User: How does an antibody grip a site where a bulky tryptophan sits among basic and acidic side chains? The target is the FAD assembly factor SdhE from an unclassified Candidatus Kentron, and the binder is an Fv.

Target sequence: MNEYAKLEWRCRRGMRELDLLLGRFLKSQYNSLTDVDRDLFTQFLEEPNEKIMACLLGNAIPDDRYTDLIERIRAHGVVAST

Starting Fv: VH: QVQLQESGPGLVKPSETLSLTCTVSGFSFSNASWHWVRQAPGKGLEWLGVIPDEENPDYNTPFTSRLTISVDTSKNQFSLKLSSVTAADTAVYYCARITQQGETHWGQGTLVTVSS VL: EIVLTQSPDFQSVTPKEKVTITCRASQSVRKRLHWYQQKPDQSPKLLIKHASTLDSGIPSRFSGSGSGTDFTLTINSLEAEDAATYYCQQDIGDDETFGQGTKLEIK

Predicted starting complex, target first:
Amino acid sequence: MNEYAKLEWRCRRGMRELDLLLGRFLKSQYNSLTDVDRDLFTQFLEEPNEKIMACLLGNAIPDDRYTDLIERIRAHGVVAST
Amino acid sequence: QVQLQESGPGLVKPSETLSLTCTVSGFSFSNASWHWVRQAPGKGLEWLGVIPDEENPDYNTPFTSRLTISVDTSKNQFSLKLSSVTAADTAVYYCARITQQGETHWGQGTLVTVSS
Amino acid sequence: EIVLTQSPDFQSVTPKEKVTITCRASQSVRKRLHWYQQKPDQSPKLLIKHASTLDSGIPSRFSGSGSGTDFTLTINSLEAEDAATYYCQQDIGDDETFGQGTKLEIK
């Protein structure tokens, strides 16, 4: 199972808003991620769902290492009005 | 409390099919991947394959022609079948659960001996 | 297939001393290298993930380092309960693989 497929599976958290946000980010941005970004994303996905949700959908202050990643996920995972 | 438990015959004849079941308690099958790993006596660990969330299994390349991994959610079980066994398939077989968050849970392992 | 080669295969060590185990990958695994501990007659236990991150509940005397092809597991002050076999494992390849193992015994 290749890295994209492993990450796609790990993006499915069982929470609709997270699943959509993480899945859209991965689908649109995976090919532009550096190796460092892919490793950071993998580590971020190991955080608890409530922390991920607070960082991406709420106002929690992220761990310094995740700050740029979280901004990219927010920018590329949000569904704009069609 | 035991959360993953391997079960099956401890002795299998050469050329037959090795069949094991992992019984899962206290966990949902969703949001986790379900693995089989083996260890020949005195040797290292070898990944056999994985089934993520009842989706299609993925097998370690040397085993793709002989290995089947399946899930029965109604029985809280996932299973391994390894066809055409030889003495080289004698090992302790472990089942394992790895969550999407990277938490790991292992069964106790069960020895399977392949002998006439 | 990504082959992981550990060194040494076996080491007899004195308590309180520093122990270093290496793992070399046949091609880059970036930071996708993990360390497991297996005590006799027990299941494997995850120690370190992503080369250097301790798993929950693992003592701080364990540490990991490396990236790419060369990785190190260090036990800074060996305890008697650390007698075990240690395996590195990679999950970046299509097939996940383990190193051959390093057995530590207490003198």
């Amino acid at each position: 199972m290749n890295e994209y497929a492993k990450l796609e599976w790990r993006c499915r958290r069982g929470m609709r808003e997270l699943d959509l946000l993480l899945g859209r980010f991965l689908k649109s941005q995976y090919n532009s991620l550096t190796d460092v970004d892919r490793d950071l994303f993998t580590q971020f996905l190991e955080e608890p769902n409530e922390k991920i949700m607070a960082c991406l959908l709420g106002n929690a202050i992220p761990d310094d290492r995740y700050t740029d990643l979280i901004e990219r996920i927010r920018a590329h995972g949000v569904v704009a009005s069609t | 409390q035991v959360q993953l438990q391997e079960s099956g015959p401890g002795l299998v004849k050469p050329s037959e099919t090795l069949s094991l079941t992992c019984t899962v308690s206290g966990f949902s099958f969703s949001n986790a991947s379900w693995h089989w790993v083996r260890q020949a006596p005195g040797k290292g660990l070898e990944w056999l394959g994985v089934i993520p969330d009842e989706e299609n299994p993925d097998y370690n390349t040397p085993f793709t022609s002989r290995l089947t991994i399946s899930v029965d959610t109604s029985k809280n079980q996932f299973s391994l079948k390894l066809s055409s066994v030889t003495a080289a398939d004698t090992a302790v077989y472990y089942c394992a659960r790895i969550t999407q968050q990277g938490e790991t849970h292992w069964g106790q392992g069960t020895l399977v001996t392949v002998s006439s | 297939e990504i082959v992981l080669t550990q060194s040494p295969d076996f080491q007899s060590v004195t308590p309180k001393e520093k122990v270093t185990i290496t793992c070399r990958a046949s091609q880059s695994v970036r930071k996708r290298l993990h360390w497991y501990q297996q005590k006799p007659d027990q299941s494997p236990k995850l120690l370190i993930k992503h080369a250097s991150t301790l798993d929950s509940g693992i003592p701080s005397r364990f540490s990991g380092s490396g990236s790419g092809t060369d990785f190190t597991l260090t036990i800074n002050s060996l305890e008697a309960e650390d007698a075990a076999t240690y395996y590195c494992q990679q999950d970046i390849g299509d097939d996940e693989t383990f190193g051959q193992g390093t057995k530590l015994e207490i003198k």

Expert: It has to cover the ring while accommodating charges of both signs. Every structure and binding effect discussed here is computed, not measured. HC and LC mark the antibody's heavy and light chains, each numbered sequentially. Each round is compared with the parent sequence, the best design so far.

User: Does HC P52→L compromise recognition of the target?

Expert: No, predicted recognition improves, and the swap is kept. Proline in CDR-H2 rests against target W9, while leucine touches both W9 and M1. Its longer reach may explain the gain.

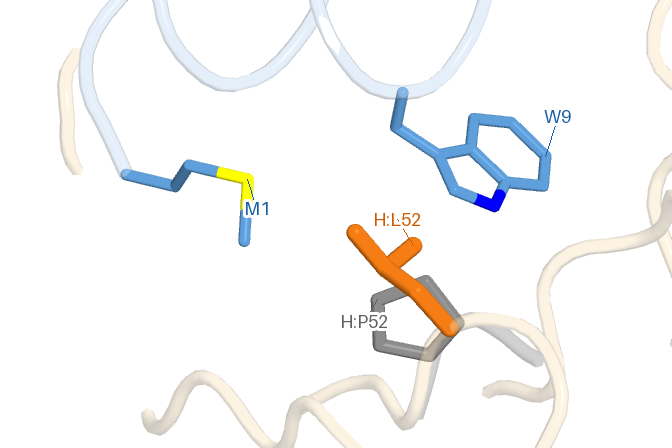
HC P52→L beside target M1 and W9, with the old side chain gray, the new one orange and target residues blue. Only one of the repeated predictions is pictured each time, with dashes for its possible hydrogen bonds; the text follows the consensus of the predictions, so the two can differ.

User: True or false: LC R32→F changes binding very little.

Expert: False; modelled binding improves, and the swap joins the parent sequence. Both side chains lie against target T42 from CDR-L1, and LC I92 gains contact with target E3. An uncharged ring may suit the threonine's methyl group better than arginine does.

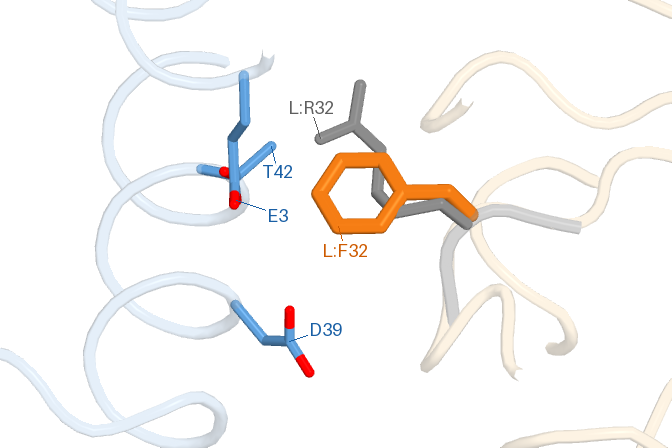
LC R32→F with target E3, D39 and T42.

User: Is binding increased, decreased or unchanged by HC Q100→P with LC F32→R?

Expert: Sharply decreased in the prediction, so neither stays. Proline in CDR-H3 still touches target W9, but cannot make glutamine's side-chain hydrogen bonds to the backbone of target W9 and R12. The returning arginine puts positive charge near target R10 and undoes the previous gain, so both swaps may contribute.

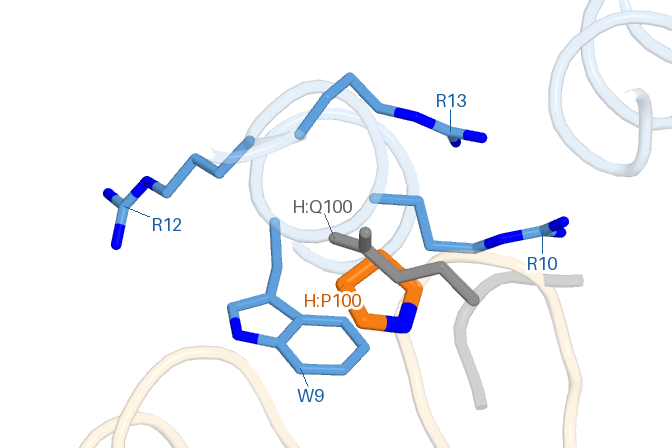
HC Q100→P with target W9, R10, R12 and R13.

User: Which way, if any, does LC R30→N move binding?

Expert: Steeply downward, as computed. This CDR-L1 arginine forms salt bridges with target E3 and D39 and lies against D35. Short, neutral asparagine presumably cannot serve that acidic patch, though the variant cannot be placed reliably on the target. Arginine stays.

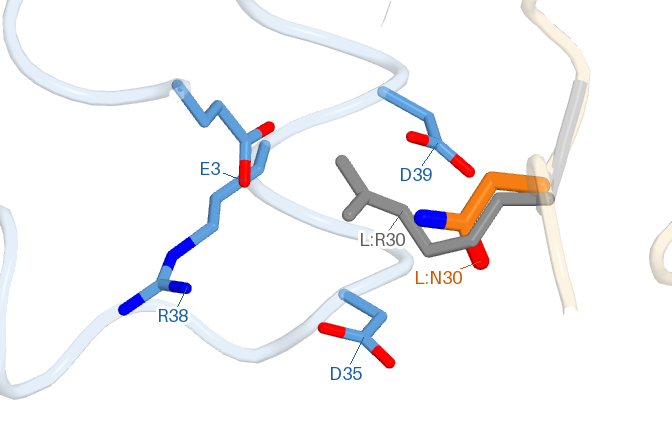
LC R30→N laid onto the parent's pose, with target E3, D35, R38 and D39.

User: Should HC Q101→T with LC D91→Q be avoided?

Expert: Yes, predicted binding drops, and the pair is discarded. Threonine in CDR-H3 keeps the contact with target E46, and glutamine in CDR-L3 keeps the backbone hydrogen bond to target K6. However, LC D94 loses its backbone bond to target M1. That may matter, but neither swap can be singled out.

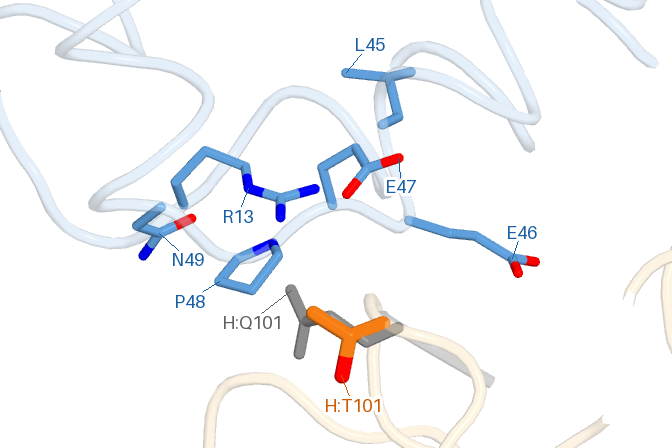
HC Q101→T with target R13, E46, N49 and their neighbors.

User: If we swap in HC L52→V, does the antibody hold on any differently?

Expert: Yes, it is expected to lose much of its hold, so leucine remains. Valine is shorter and branches next to the backbone, which may prevent it from fitting against target M1 and W9 as leucine does. No dependable bound structure emerges to confirm that.

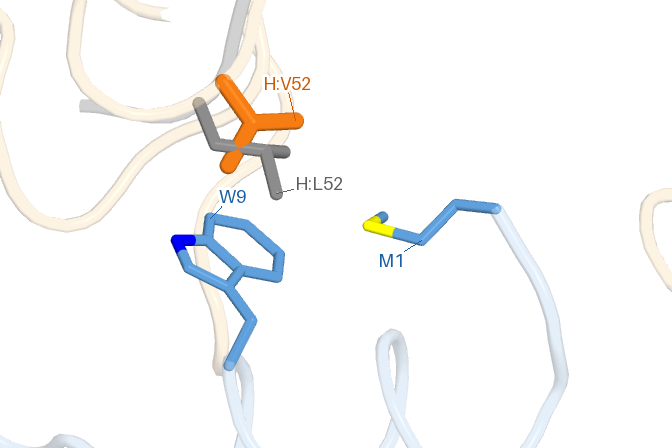
HC L52→V with target M1 and W9.

User: Does HC D53→E with HC I98→T compromise recognition?

Expert: Yes, modelled recognition suffers, and neither is kept. The CDR-H2 aspartate hydrogen-bonds to and presses against target W9, which the CDR-H3 isoleucine only grazes. Neither replacement makes a lasting contact. HC E55 gains a salt bridge to target R12, while LC K49 loses one to target E46. Glutamate preserves the charge, so its extra length may be a problem, although its effect is not isolated.

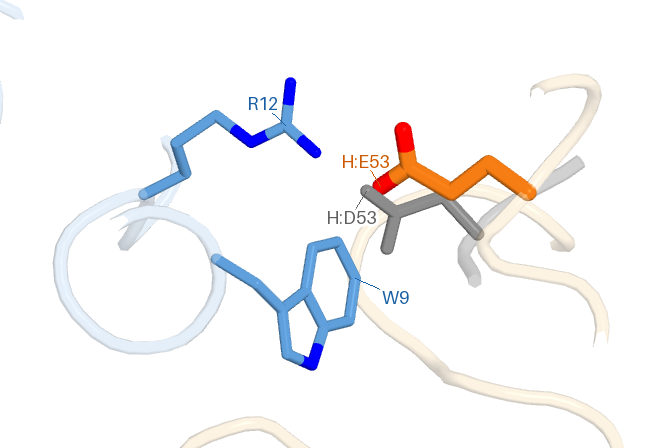
HC D53→E with target W9 and R12.

User: True or false: LC R30→H makes little difference to binding.

Expert: False; predicted binding deteriorates badly, and the parent sequence stands. As with asparagine, the bound position is uncertain. Histidine is mostly neutral and shorter than arginine, so it probably cannot replace the salt bridges to target E3 and D39.

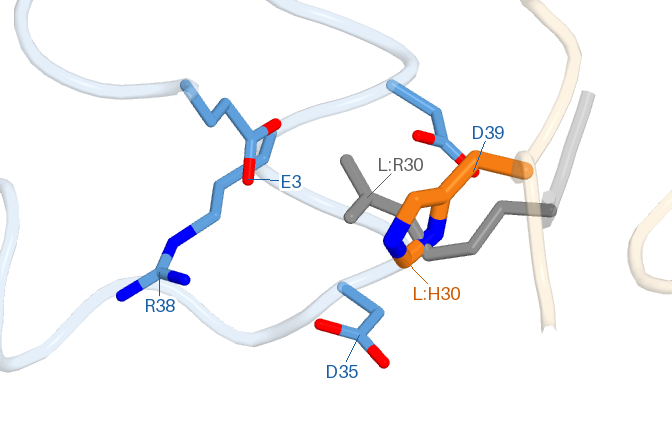
LC R30→H laid onto the parent's pose, with target E3, D35, R38 and D39.

User: Classify binding with HC N31→G and HC S33→A as increased, decreased or unchanged.

Expert: Increased, by prediction, and both CDR-H1 swaps carry forward. Asparagine brushes target W9, R12, R13 and G14, whereas glycine brushes only W9. Alanine sits against W9 as serine does. Shedding a hydroxyl beside the ring could help, as could a more flexible loop, but the contacts do not settle it.

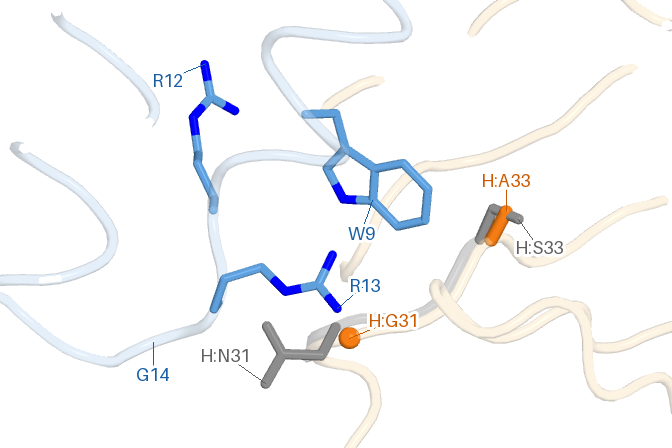
HC N31→G and HC S33→A with target W9, R12, R13 and G14.

User: For HC A32→K with HC D53→T, what is the direction of any change?

Expert: Downward: computed binding falls a long way, and both are dropped. The antibody sits differently on the target. Alanine in CDR-H1 skims target W9, while lysine skims target E17 instead, and threonine loses the aspartate's hydrogen bond and packing with W9. Either swap could drive the shift.

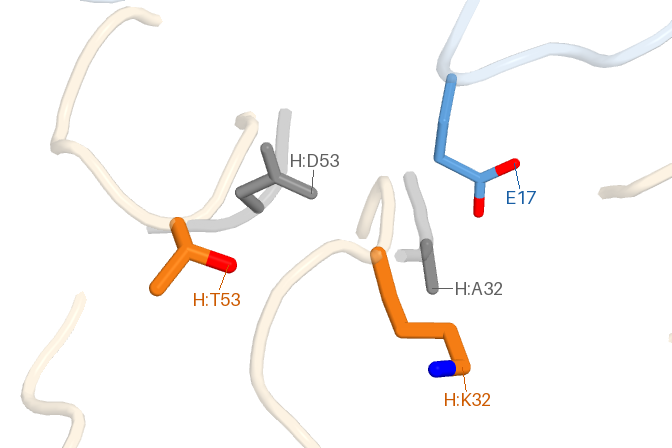
HC D53→T and HC A32→K with target E17, the old binder laid onto the new pose.

User: Should we avoid HC L52→D combined with LC G93→K?

Expert: Yes, predicted binding drops heavily, so the parent sequence is unchanged. Aspartate gives up leucine's packing against target M1 and W9, barely reaching M1. In CDR-L3, lysine loses glycine's backbone hydrogen bond to target K6, and neighboring LC I92 loses its own. A long positive side chain may be unwelcome beside K6, but this round cannot separate the swaps.

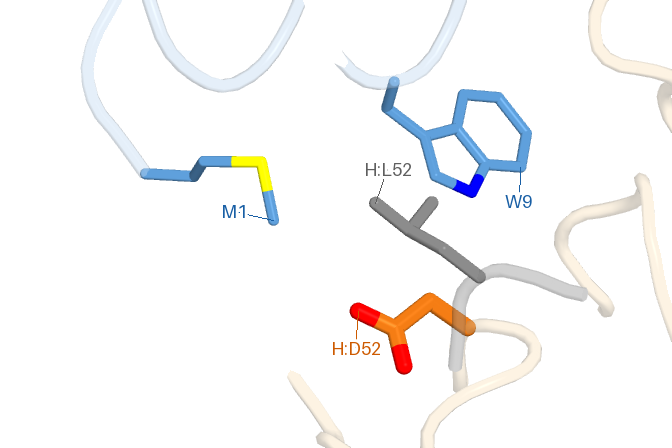
HC L52→D with target M1 and W9.

User: With HC L52→D and LC K31→Q, does the antibody hold on any differently?

Expert: Yes, it is predicted to hold on better, and both are adopted. Here aspartate lies against target W9, though not M1, and HC E54 gains packing and a salt bridge with target R12. In CDR-L1, lysine grazes target D39, while glutamine grazes D39 and Q43. Neither swap earns the credit alone, but the contrast points to LC G93→K as the likelier problem in the previous round.

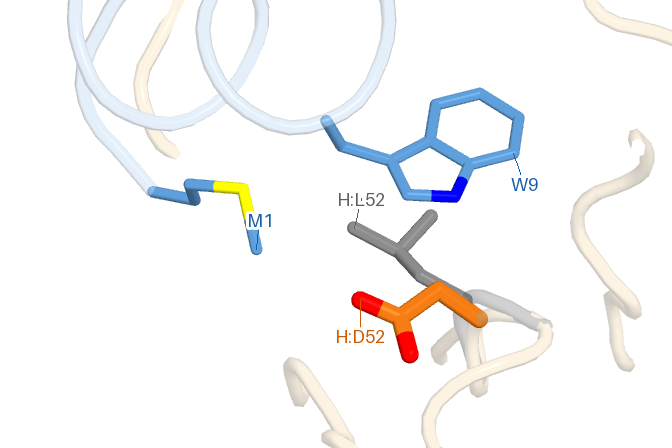
HC L52→D beside target M1 and W9.

User: Does HC A33→W compromise recognition?

Expert: Yes, severely in the model, so alanine stays. Its small methyl group fits directly against target W9, where a second tryptophan probably has no room. The variant gives no trustworthy bound arrangement, so crowding remains an inference.

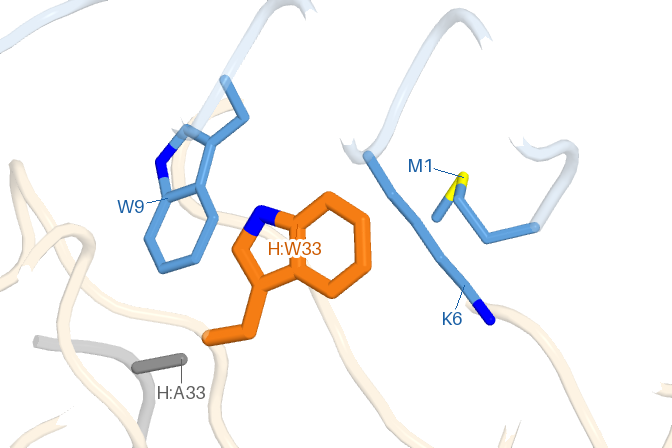
HC A33→W with target M1, K6 and W9.

User: True or false: HC A32→V leaves binding much the same.

Expert: False; computed binding weakens, and the swap is left out. Both residues touch target W9 only lightly. With valine, HC D53 stops packing against W9, although HC D52 gains a salt bridge to target R12. The added bulk may nudge the neighboring loop.

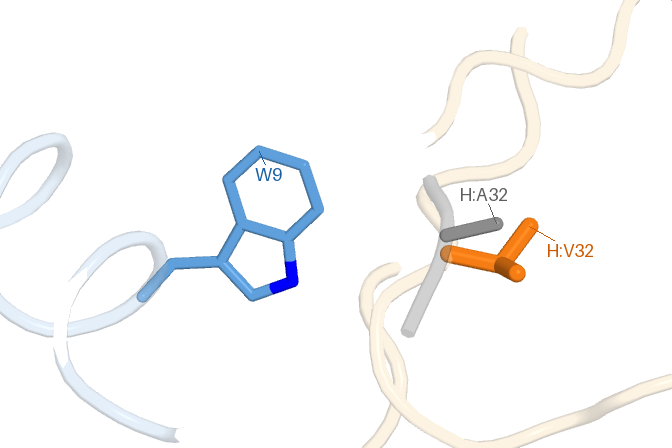
HC A32→V with target W9.

User: Is binding increased, decreased or unchanged by LC D94→M?

Expert: Greatly decreased, as predicted, so aspartate is retained. Methionine lies against target M1, but the backbone-to-backbone hydrogen bond between CDR-L3 and M1 disappears. HC D52 and HC D53 also lose their packing against target W9, as does HC E54 against target R12. Aspartate may support a loop shape that seats both chains.

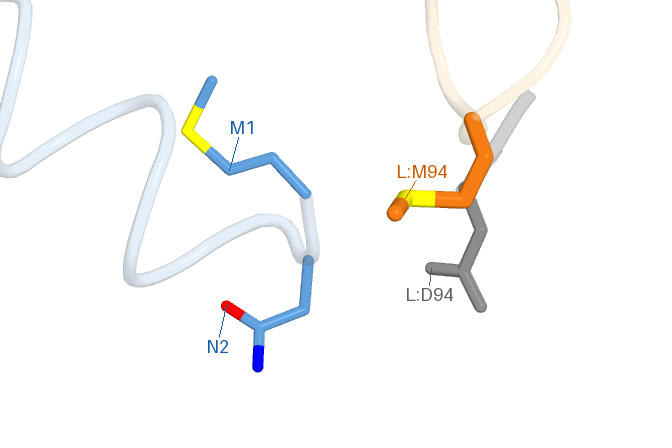
LC D94→M with target M1 and N2.

User: Which design ranks best overall?

Expert: The one carrying HC N31→G, HC S33→A, HC P52→D, LC K31→Q and LC R32→F. Its predicted binding is far better than the start's, and its interface is modelled with confidence.

Final Fv: VH: QVQLQESGPGLVKPSETLSLTCTVSGFSFSGAAWHWVRQAPGKGLEWLGVIDDEENPDYNTPFTSRLTISVDTSKNQFSLKLSSVTAADTAVYYCARITQQGETHWGQGTLVTVSS VL: EIVLTQSPDFQSVTPKEKVTITCRASQSVRQFLHWYQQKPDQSPKLLIKHASTLDSGIPSRFSGSGSGTDFTLTINSLEAEDAATYYCQQDIGDDETFGQGTKLEIK

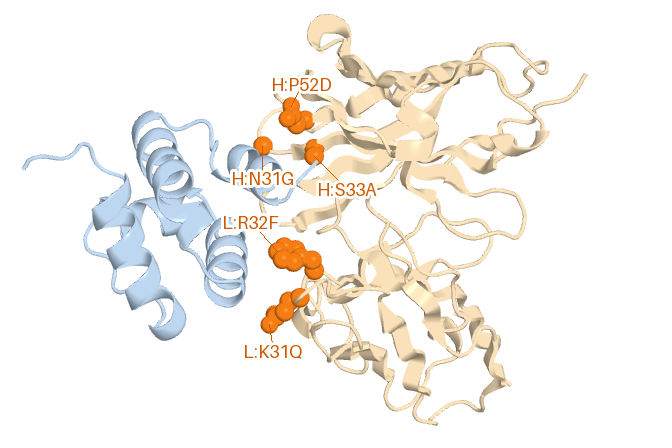
The whole final complex, with the target pale blue, the binder pale orange and side chains that differ from the start as orange spheres.

User: What does this target want from a binder?

Expert: The predictions favor a close fit around target W9: small residues at HC 32 and 33, with hydrogen bonds from HC D53 and HC Q100. HC 52 accepts leucine or, alongside LC Q31, the similarly shaped aspartate. Opposite charges meet where LC R30 reaches target E3 and D39, HC E54 reaches target R12, and LC K49 reaches target E46. Phenylalanine is preferred to arginine at LC 32, beside target T42, and the backbone of LC 91 to 94 holds target K6 and M1.

They disfavor valine at HC 52, added bulk at HC 32 or 33, shorter neutral residues at LC 30, and CDR-L3 swaps that cost backbone hydrogen bonds. Replacing HC D53, HC Q100 or LC G93 also looks risky, though that evidence comes only from paired swaps.